Interface mutations in an antibody Fv directed at Nocardioides PhoB

The surface covered by the binder comprised one face of a helix near the target's N-terminus, the neighbouring strand and the adjoining loops. The target was PhoB, the OmpR-family phosphate regulon response regulator of Nocardioides, and the binder was an antibody Fv. All structures and binding outcomes described here were computed, not measured.

Target sequence: MASVLVADDDPDICFLLELHLTKSGHDVVAVANGAQALEKYAEHDFDVAVLDVSMPDKSGLDVIREVRAGTRHPDMPIVLLTALAHPTDRERGLVAGADDYVTKPFSLKGLVVLVDRLLADAAARAG

Starting Fv: VH: QVQLQESGPGLVKPSQTLSLTCSFSGFSLTSPRMGVGWIRQPSGKGLEWLAYINAGDFKFYNPSLKSRLTISKDTSKNQVSLKITSVTAADTAVYFCARFRPGYFDYWGQGTLVTVSS VL: DIQMTQSTSSLSASVGDRVTITCRASQRIDNDLAWYQQKPGKAVKLLIYYASNLQSGVPSRFSGSGSGTDYTLTISSLQQEDFATYFCQQGYTPTTTFGQGTKLEIK

Co-folded model of the target and the binder:
Amino acid sequence: MASVLVADDDPDICFLLELHLTKSGHDVVAVANGAQALEKYAEHDFDVAVLDVSMPDKSGLDVIREVRAGTRHPDMPIVLLTALAHPTDRERGLVAGADDYVTKPFSLKGLVVLVDRLLADAAARAG
Amino acid sequence: QVQLQESGPGLVKPSQTLSLTCSFSGFSLTSPRMGVGWIRQPSGKGLEWLAYINAGDFKFYNPSLKSRLTISKDTSKNQVSLKITSVTAADTAVYFCARFRPGYFDYWGQGTLVTVSS
Amino acid sequence: DIQMTQSTSSLSASVGDRVTITCRASQRIDNDLAWYQQKPGKAVKLLIYYASNLQSGVPSRFSGSGSGTDYTLTISSLQQEDFATYFCQQGYTPTTTFGQGTKLEIK
């Protein structure tokens, strides 16, 4: 029962993530780029974000840096979606402050499990 | 209360563009997991999905009709529009709009009949 | 495209009967299946989503079951108001599709 931000410029990935996370009982907002992700982040309280690294305008890394530097929800759990062809993106994401990563292609069921674990870990830290 | 209502021209000549508007209340396309889709039904036949658009402005189209379809939204007016270009008699149908939830349509309008005839 | 097949186009039953309507997908759809009821002159009504979840306000005599490619809608005790056409729909892919419909006629 959480609010999830999803950002990926691939409409099929956004469709599948929205479907599977909704079936797990979450409220999902899916956007196509980093600028839209930051716009929605400013308008709504999200419990977790799933961000593609490679997005037009602002990358997933740019989004992480803005979230971590701000005051709204700087500890929001963030999962990066990374491509196998860009192995340094994982390291750059962790340095920028991502909580975990998933390489494409990925298991949708596995990603939902990871999201649920990050939400549980965040709830334990707050308690 | 969620309500959706279709409006359209009633009669359209072949080769023209069919324009449809869905006006809705009781929800907003700024809300997560919300969308609006269009489904049509020719007389005595089944349901054919045409398109949907969600709060994130992602648009999805029936692949067999994609080159002729355009869906758009006006969030401030709670309206979604569909255009179908180059209509023929095969486009004669009742047109429904419905609220899209991931994987299904939970509330439907009553439908509006569009007839393509010279 | 995923094709949805309702092999029975029409069936007749009496009030009180247990009725099942079947739907088969051309591939596995991970329970992303909905059932709809359409009565002449009325809006289409969602009955079941995600294969087995009953929509709010739908009578408990309606239920859905199935998995993989084969799904069923069951009406446990048919009522006069259940005369309608019933459609299945897959939501597993972005390009959603409907079955052809099953018309239920009450004797």

Binder residues are labelled heavy or light and numbered sequentially along each chain. Each variant was made from and compared with the reference, the best design up to that point, which was initially the starting Fv.

Trial 1. Heavy Phe58→Tyr added a hydroxyl to a CDR-H2 ring that lay against target Pro11, Cys14, Ala30, Val31 and Ala32. The variant ranked worse and was set aside. It could not be placed reliably on the target, possibly because this largely nonpolar patch accommodated the hydroxyl poorly.

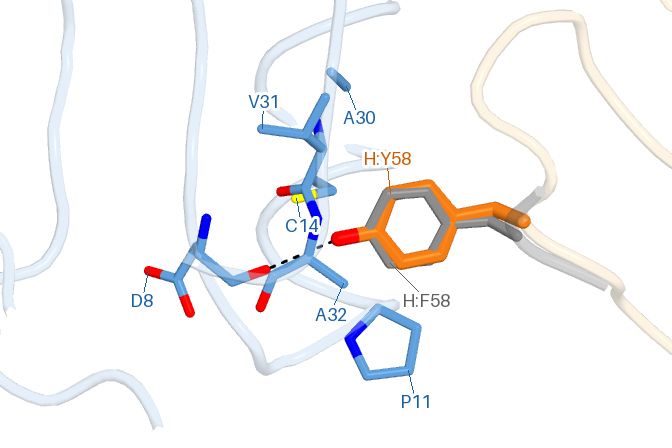
Heavy Phe58→Tyr near target Pro11, Cys14 and Ala32, with the old side chain gray, the new one orange and target residues blue. Here and below, any dashes link polar atoms that lie close in one sampled model; the text counts only contacts that most of the models share.

Trial 2. Heavy Gly56→Asn introduced a side chain where CDR-H2 had only grazed target Ala30 and Gln36. This design ranked better and became the reference. Asn56 formed a hydrogen bond to the Ala30 backbone, probably anchoring the loop to the strand. Elsewhere, heavy Arg33 gained contact with target Glu18, while heavy Tyr52 lost target Phe15 and heavy Phe58 lost target Ala30 and Val31.

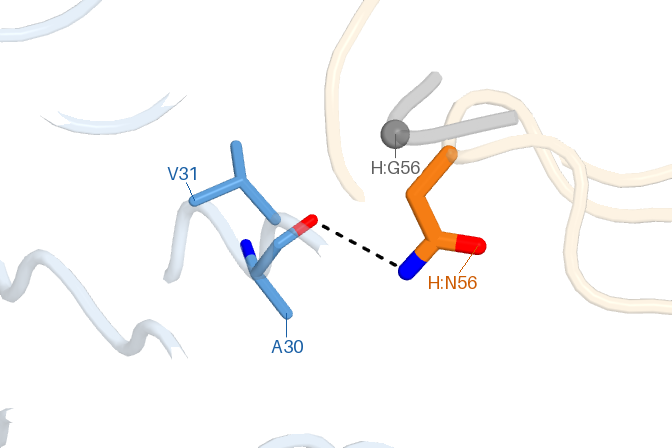
Heavy Gly56→Asn beside target Ala30 and Val31.

Trial 3. Heavy Asn56→Lys exchanged the amide bonded to the target Ala30 backbone for a long, positively charged side chain. The result ranked far lower, and its binding mode was uncertain. Lysine was probably too long to reproduce that close hydrogen bond.

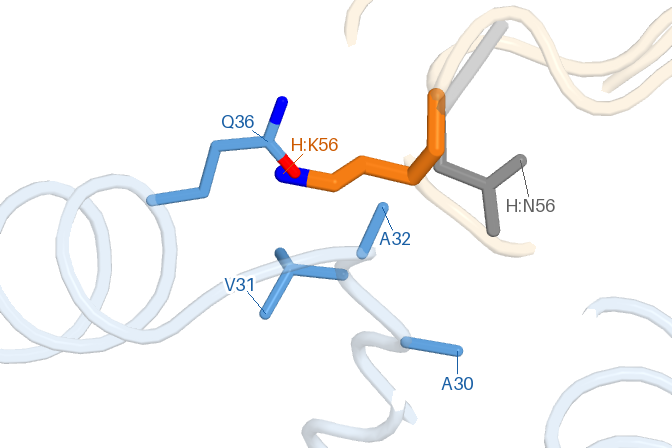
Heavy Asn56→Lys, overlaid on the reference pose, with target Ala30, Val31, Ala32 and Gln36.

Trial 4. In CDR-H1, heavy Pro32→Ala removed a ring that rested on target Val29. Alanine ranked far worse, with no dependable model of the complex. Proline may have supplied both a fitted nonpolar contact and a backbone constraint that positioned neighbouring heavy Arg33.

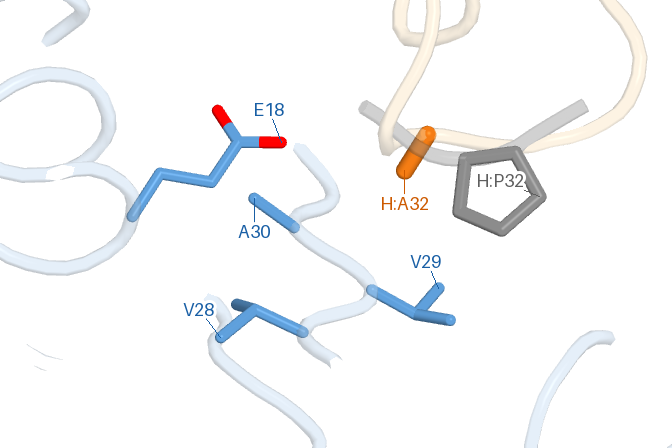
Heavy Pro32→Ala near target Val28, Val29 and Ala30.

Trial 5. Heavy Phe60→Tyr placed a hydroxyl on a CDR-H2 ring that, in the reference, touched target Pro11. The variant ranked higher and was carried forward. Tyr60 contacted both Pro11 and target Phe15 and hydrogen-bonded to the Pro11 backbone. The hydroxyl thus appeared to find a partner without sacrificing aromatic packing.

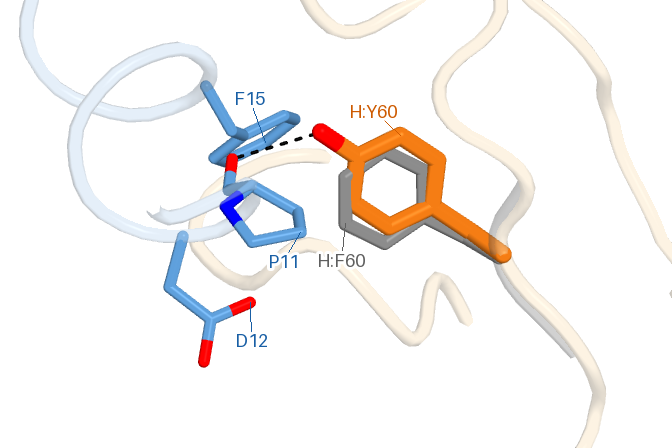
Heavy Phe60→Tyr with target Pro11, Asp12 and Phe15.

Trial 6. Heavy Arg33→Phe replaced a CDR-H1 residue that contacted target Glu18 and Thr22, formed a salt bridge with Asp27 and hydrogen-bonded to the Val28 backbone. It ranked far below the reference. No trustworthy arrangement emerged, plausibly because a neutral ring could not replace arginine among acidic residues.

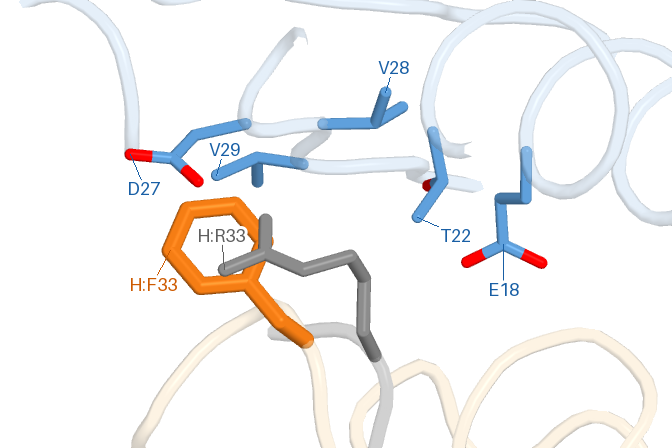
Heavy Arg33→Phe near target Glu18, Thr22, Asp27 and Val28.

Trial 7. Heavy Pro102→Asn altered CDR-H3 where it met Glu18 and Leu19 of the target helix. The design ranked much worse and could not be positioned with confidence. A flexible, polar residue may have cost both loop shape and nonpolar contact.

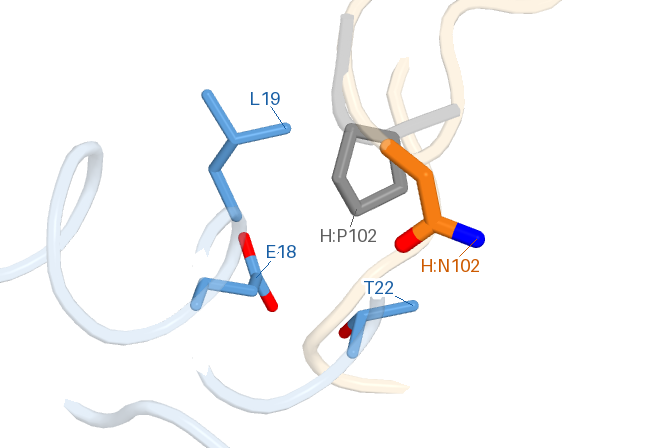
Heavy Pro102→Asn, overlaid on the reference pose, with target Glu18, Leu19 and Thr22.

Trial 8. Heavy Pro102→Asp put a carboxylate at the same contact with target Glu18 and Leu19. This variant also ranked far lower, again without a reliable pose. Loss of the proline ring was the likely shared cause, perhaps compounded here by repulsion from Glu18.

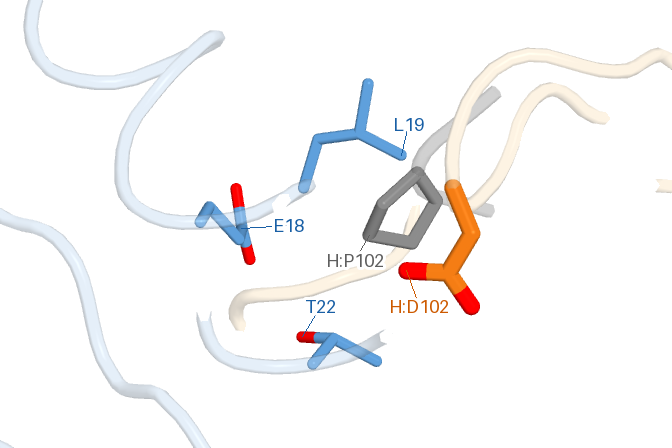
Heavy Pro102→Asp beside target Glu18, Leu19 and Thr22.

Trial 9. Heavy Phe58→Arg substituted a cation for the ring, which now lay against target Asp9, Pro11, Cys14 and Ala32. Arginine ranked far worse, and its contacts could not be established. Despite the acidic residues nearby, the patch seemed to favour a nonpolar partner.

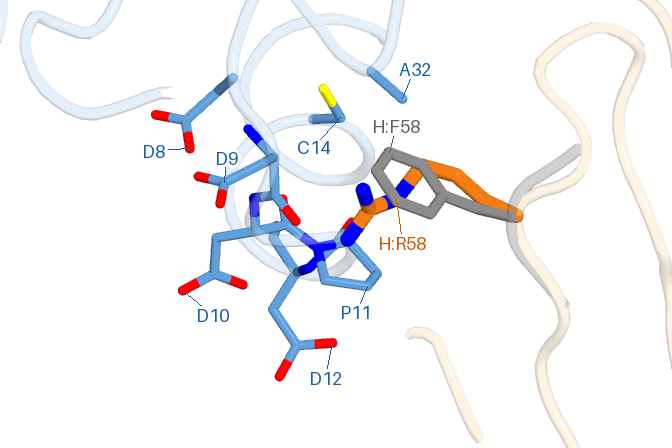
Heavy Phe58→Arg, overlaid on the reference pose, with target Asp9, Pro11, Cys14 and Ala32.

Trial 10. Heavy Pro32→Leu enlarged the nonpolar residue touching target Val29. The variant ranked much lower. Leucine retained Val29 and reached target Lys40, but heavy Arg33 lost its contacts with target Glu18 and Thr22 and its hydrogen bond to Val28. Together with the alanine result, this suggested that proline's control of loop geometry mattered more than hydrophobic bulk.

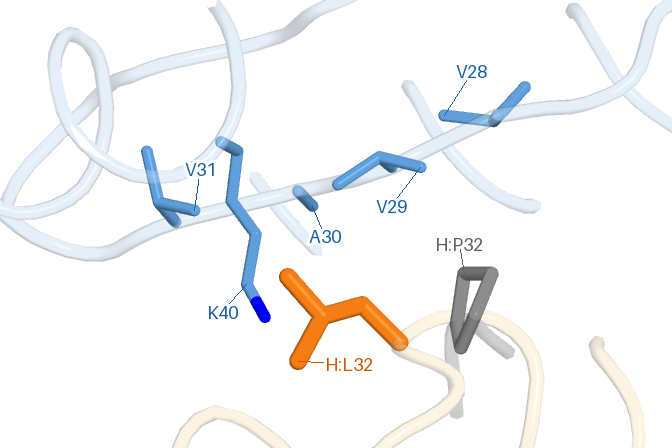
Heavy Pro32→Leu near target Val28, Val29 and Lys40.

Trial 11. In CDR-L3, light Pro94→His replaced the residue lying against target Phe15 with a polar aromatic one. Histidine ranked far worse and left the complex poorly defined. The larger side chain may have crowded Phe15, or the loop may have depended on proline's rigidity.

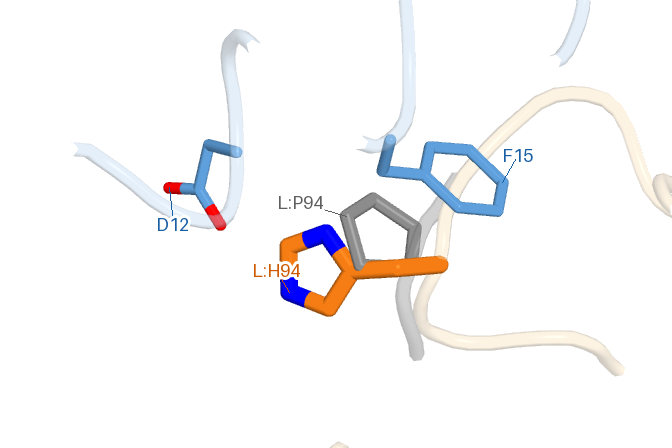
Light Pro94→His with target Asp12 and Phe15.

Trial 12. Heavy Asn56→Asp converted the amide bonded to the target Ala30 backbone into a similarly sized carboxylate. The design ranked far lower. Asp56 touched Ala30 and formed a salt bridge with target Lys40, but the backbone bond disappeared. Heavy Phe58 traded target Asp9 for Ala30 and Val31, heavy Arg33 lost its bond to target Val28, and heavy Pro102 lost target Glu18. A short hydrogen-bond donor apparently suited this position better than a charge pair.

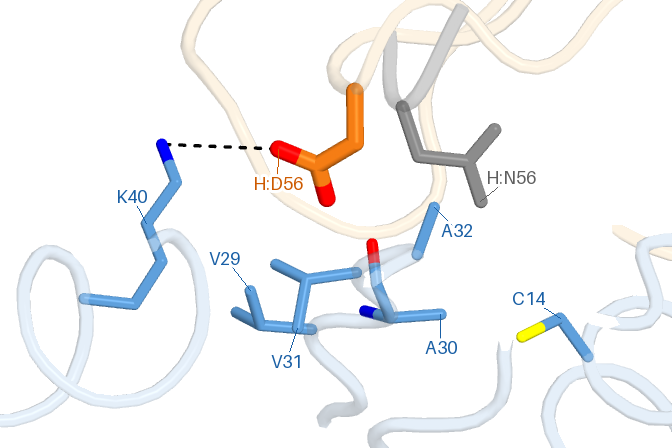
Heavy Asn56→Asp near target Ala30, Val31 and Lys40.

Trial 13. Heavy Phe58→Ile set a branched aliphatic group in place of the ring covering target Asp9, Pro11, Cys14 and Ala32. It ranked worse. Isoleucine contacted target Pro11, Cys14 and Val31, while heavy Tyr52 gained target Phe15 and light Pro94 gained target Asp12. However, heavy Arg33 lost target Glu18, Thr22 and the Val28 hydrogen bond, suggesting that the differently shaped side chain shifted how the Fv sat.

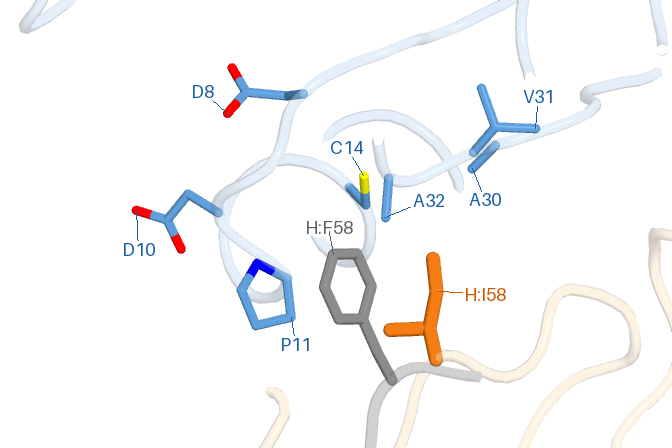
Heavy Phe58→Ile beside target Pro11, Cys14 and Val31.

Trial 14. Light Pro94→Trp introduced a large indole at the contact with target Phe15. The variant ranked much worse, and no convincing pose was obtained. As with histidine, an aromatic ring seemed a poor substitute for compact, rigid proline.

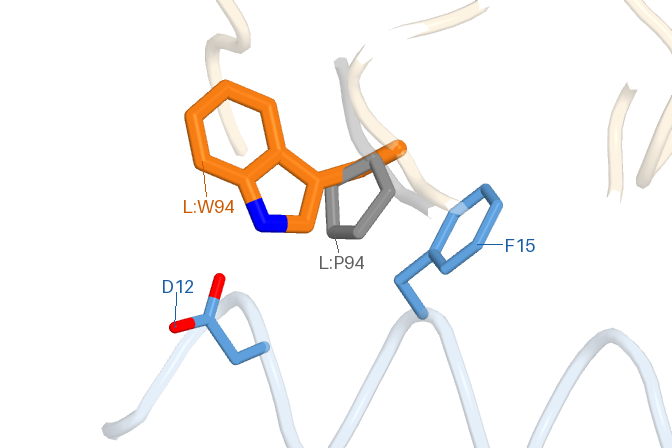
Light Pro94→Trp with target Asp12 and Phe15.

Trial 15. Heavy Phe58→Lys placed a flexible amine where the ring met target Asp9, Pro11, Cys14 and Ala32. Lysine ranked far below the reference, with its placement unresolved. The parallel with arginine pointed to a penalty for bringing positive charge onto this mostly nonpolar patch.

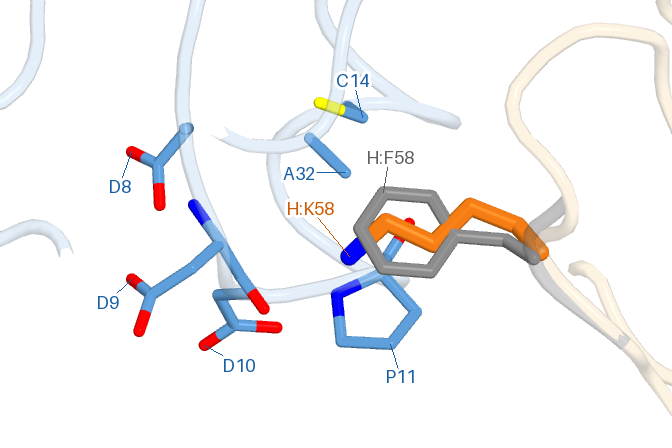
Heavy Phe58→Lys, overlaid on the reference pose, with target Asp9, Pro11, Cys14 and Ala32.

Trial 16. Light Asn31→Asp added a negative charge at a CDR-L1 position with no persistent target contact. The design ranked far better and became the reference. Asp31 made no stable contact either; light Pro94 gained target Asp12, and heavy Arg33 lost its packing against target Val28 while keeping the hydrogen bond. These changes did not explain the gain. Longer-range attraction to target Lys23, already paired with light Asp30 and Asp32, was one possibility.

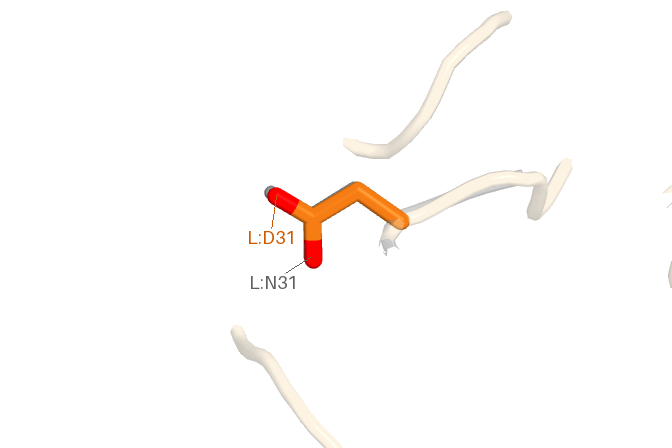
Light Asn31→Asp, with no target residue near enough to be drawn.

Trial 17. Light Asp32→Ser shortened and neutralised a CDR-L1 residue that touched target Leu19 and formed a salt bridge with Lys23. The variant ranked about the same, and the reference was retained. Ser32 hydrogen-bonded to Lys23 and light Tyr92 gained contact with target His20, which may together have offset the lost salt bridge.

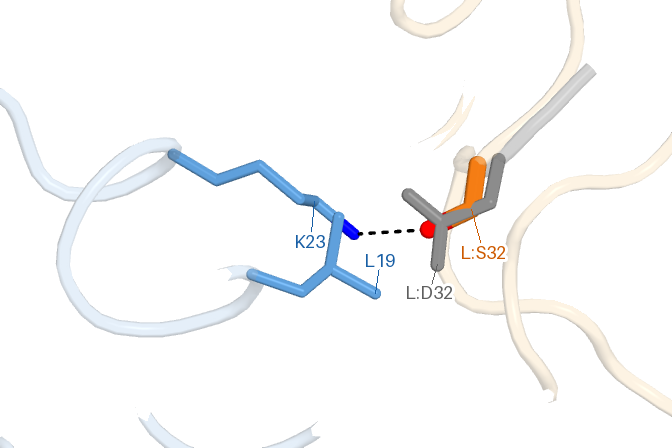
Light Asp32→Ser beside target Leu19 and Lys23.

The best design overall was that of trial 16, carrying heavy Gly56→Asn + heavy Phe60→Tyr + light Asn31→Asp. It ranked far higher than the starting Fv, and its interface was predicted with confidence.

Final Fv: VH: QVQLQESGPGLVKPSQTLSLTCSFSGFSLTSPRMGVGWIRQPSGKGLEWLAYINANDFKYYNPSLKSRLTISKDTSKNQVSLKITSVTAADTAVYFCARFRPGYFDYWGQGTLVTVSS VL: DIQMTQSTSSLSASVGDRVTITCRASQRIDDDLAWYQQKPGKAVKLLIYYASNLQSGVPSRFSGSGSGTDYTLTISSLQQEDFATYFCQQGYTPTTTFGQGTKLEIK

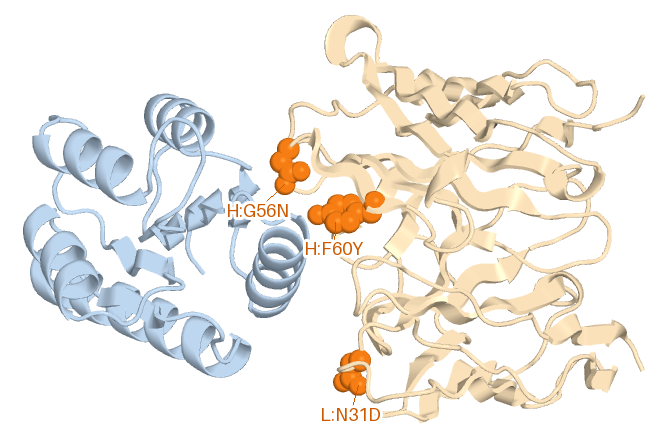
The final complex, with the target pale blue, the binder pale orange and side chains differing from the start as orange spheres.

Along the target strand and adjoining loops, the predictions favoured closely fitted packing and hydrogen bonds to exposed backbone. Heavy Asn56 supplied a short amide for target Ala30, and heavy Tyr60 supplied a ring and hydroxyl for target Pro11 and Phe15 at the start of the helix. Heavy Phe58 covered target Pro11 and Cys14 best as a plain aromatic ring, while heavy Arg33 provided a cation for target Asp27. Proline was preferred over every replacement tried at heavy 32, heavy 102 and light 94, facing target Val29, Leu19 and Phe15, respectively.

Around target Lys23, which light Tyr50 also contacted, the predictions favoured an acidic CDR-L1, although serine was tolerated at light 32. They disfavoured either charge at heavy 56, phenylalanine at heavy 33, bulky rings at light 94 and cations at heavy 58, where tyrosine and isoleucine carried smaller penalties. New contacts with target Lys40 did not improve predicted binding when existing backbone hydrogen bonds were lost.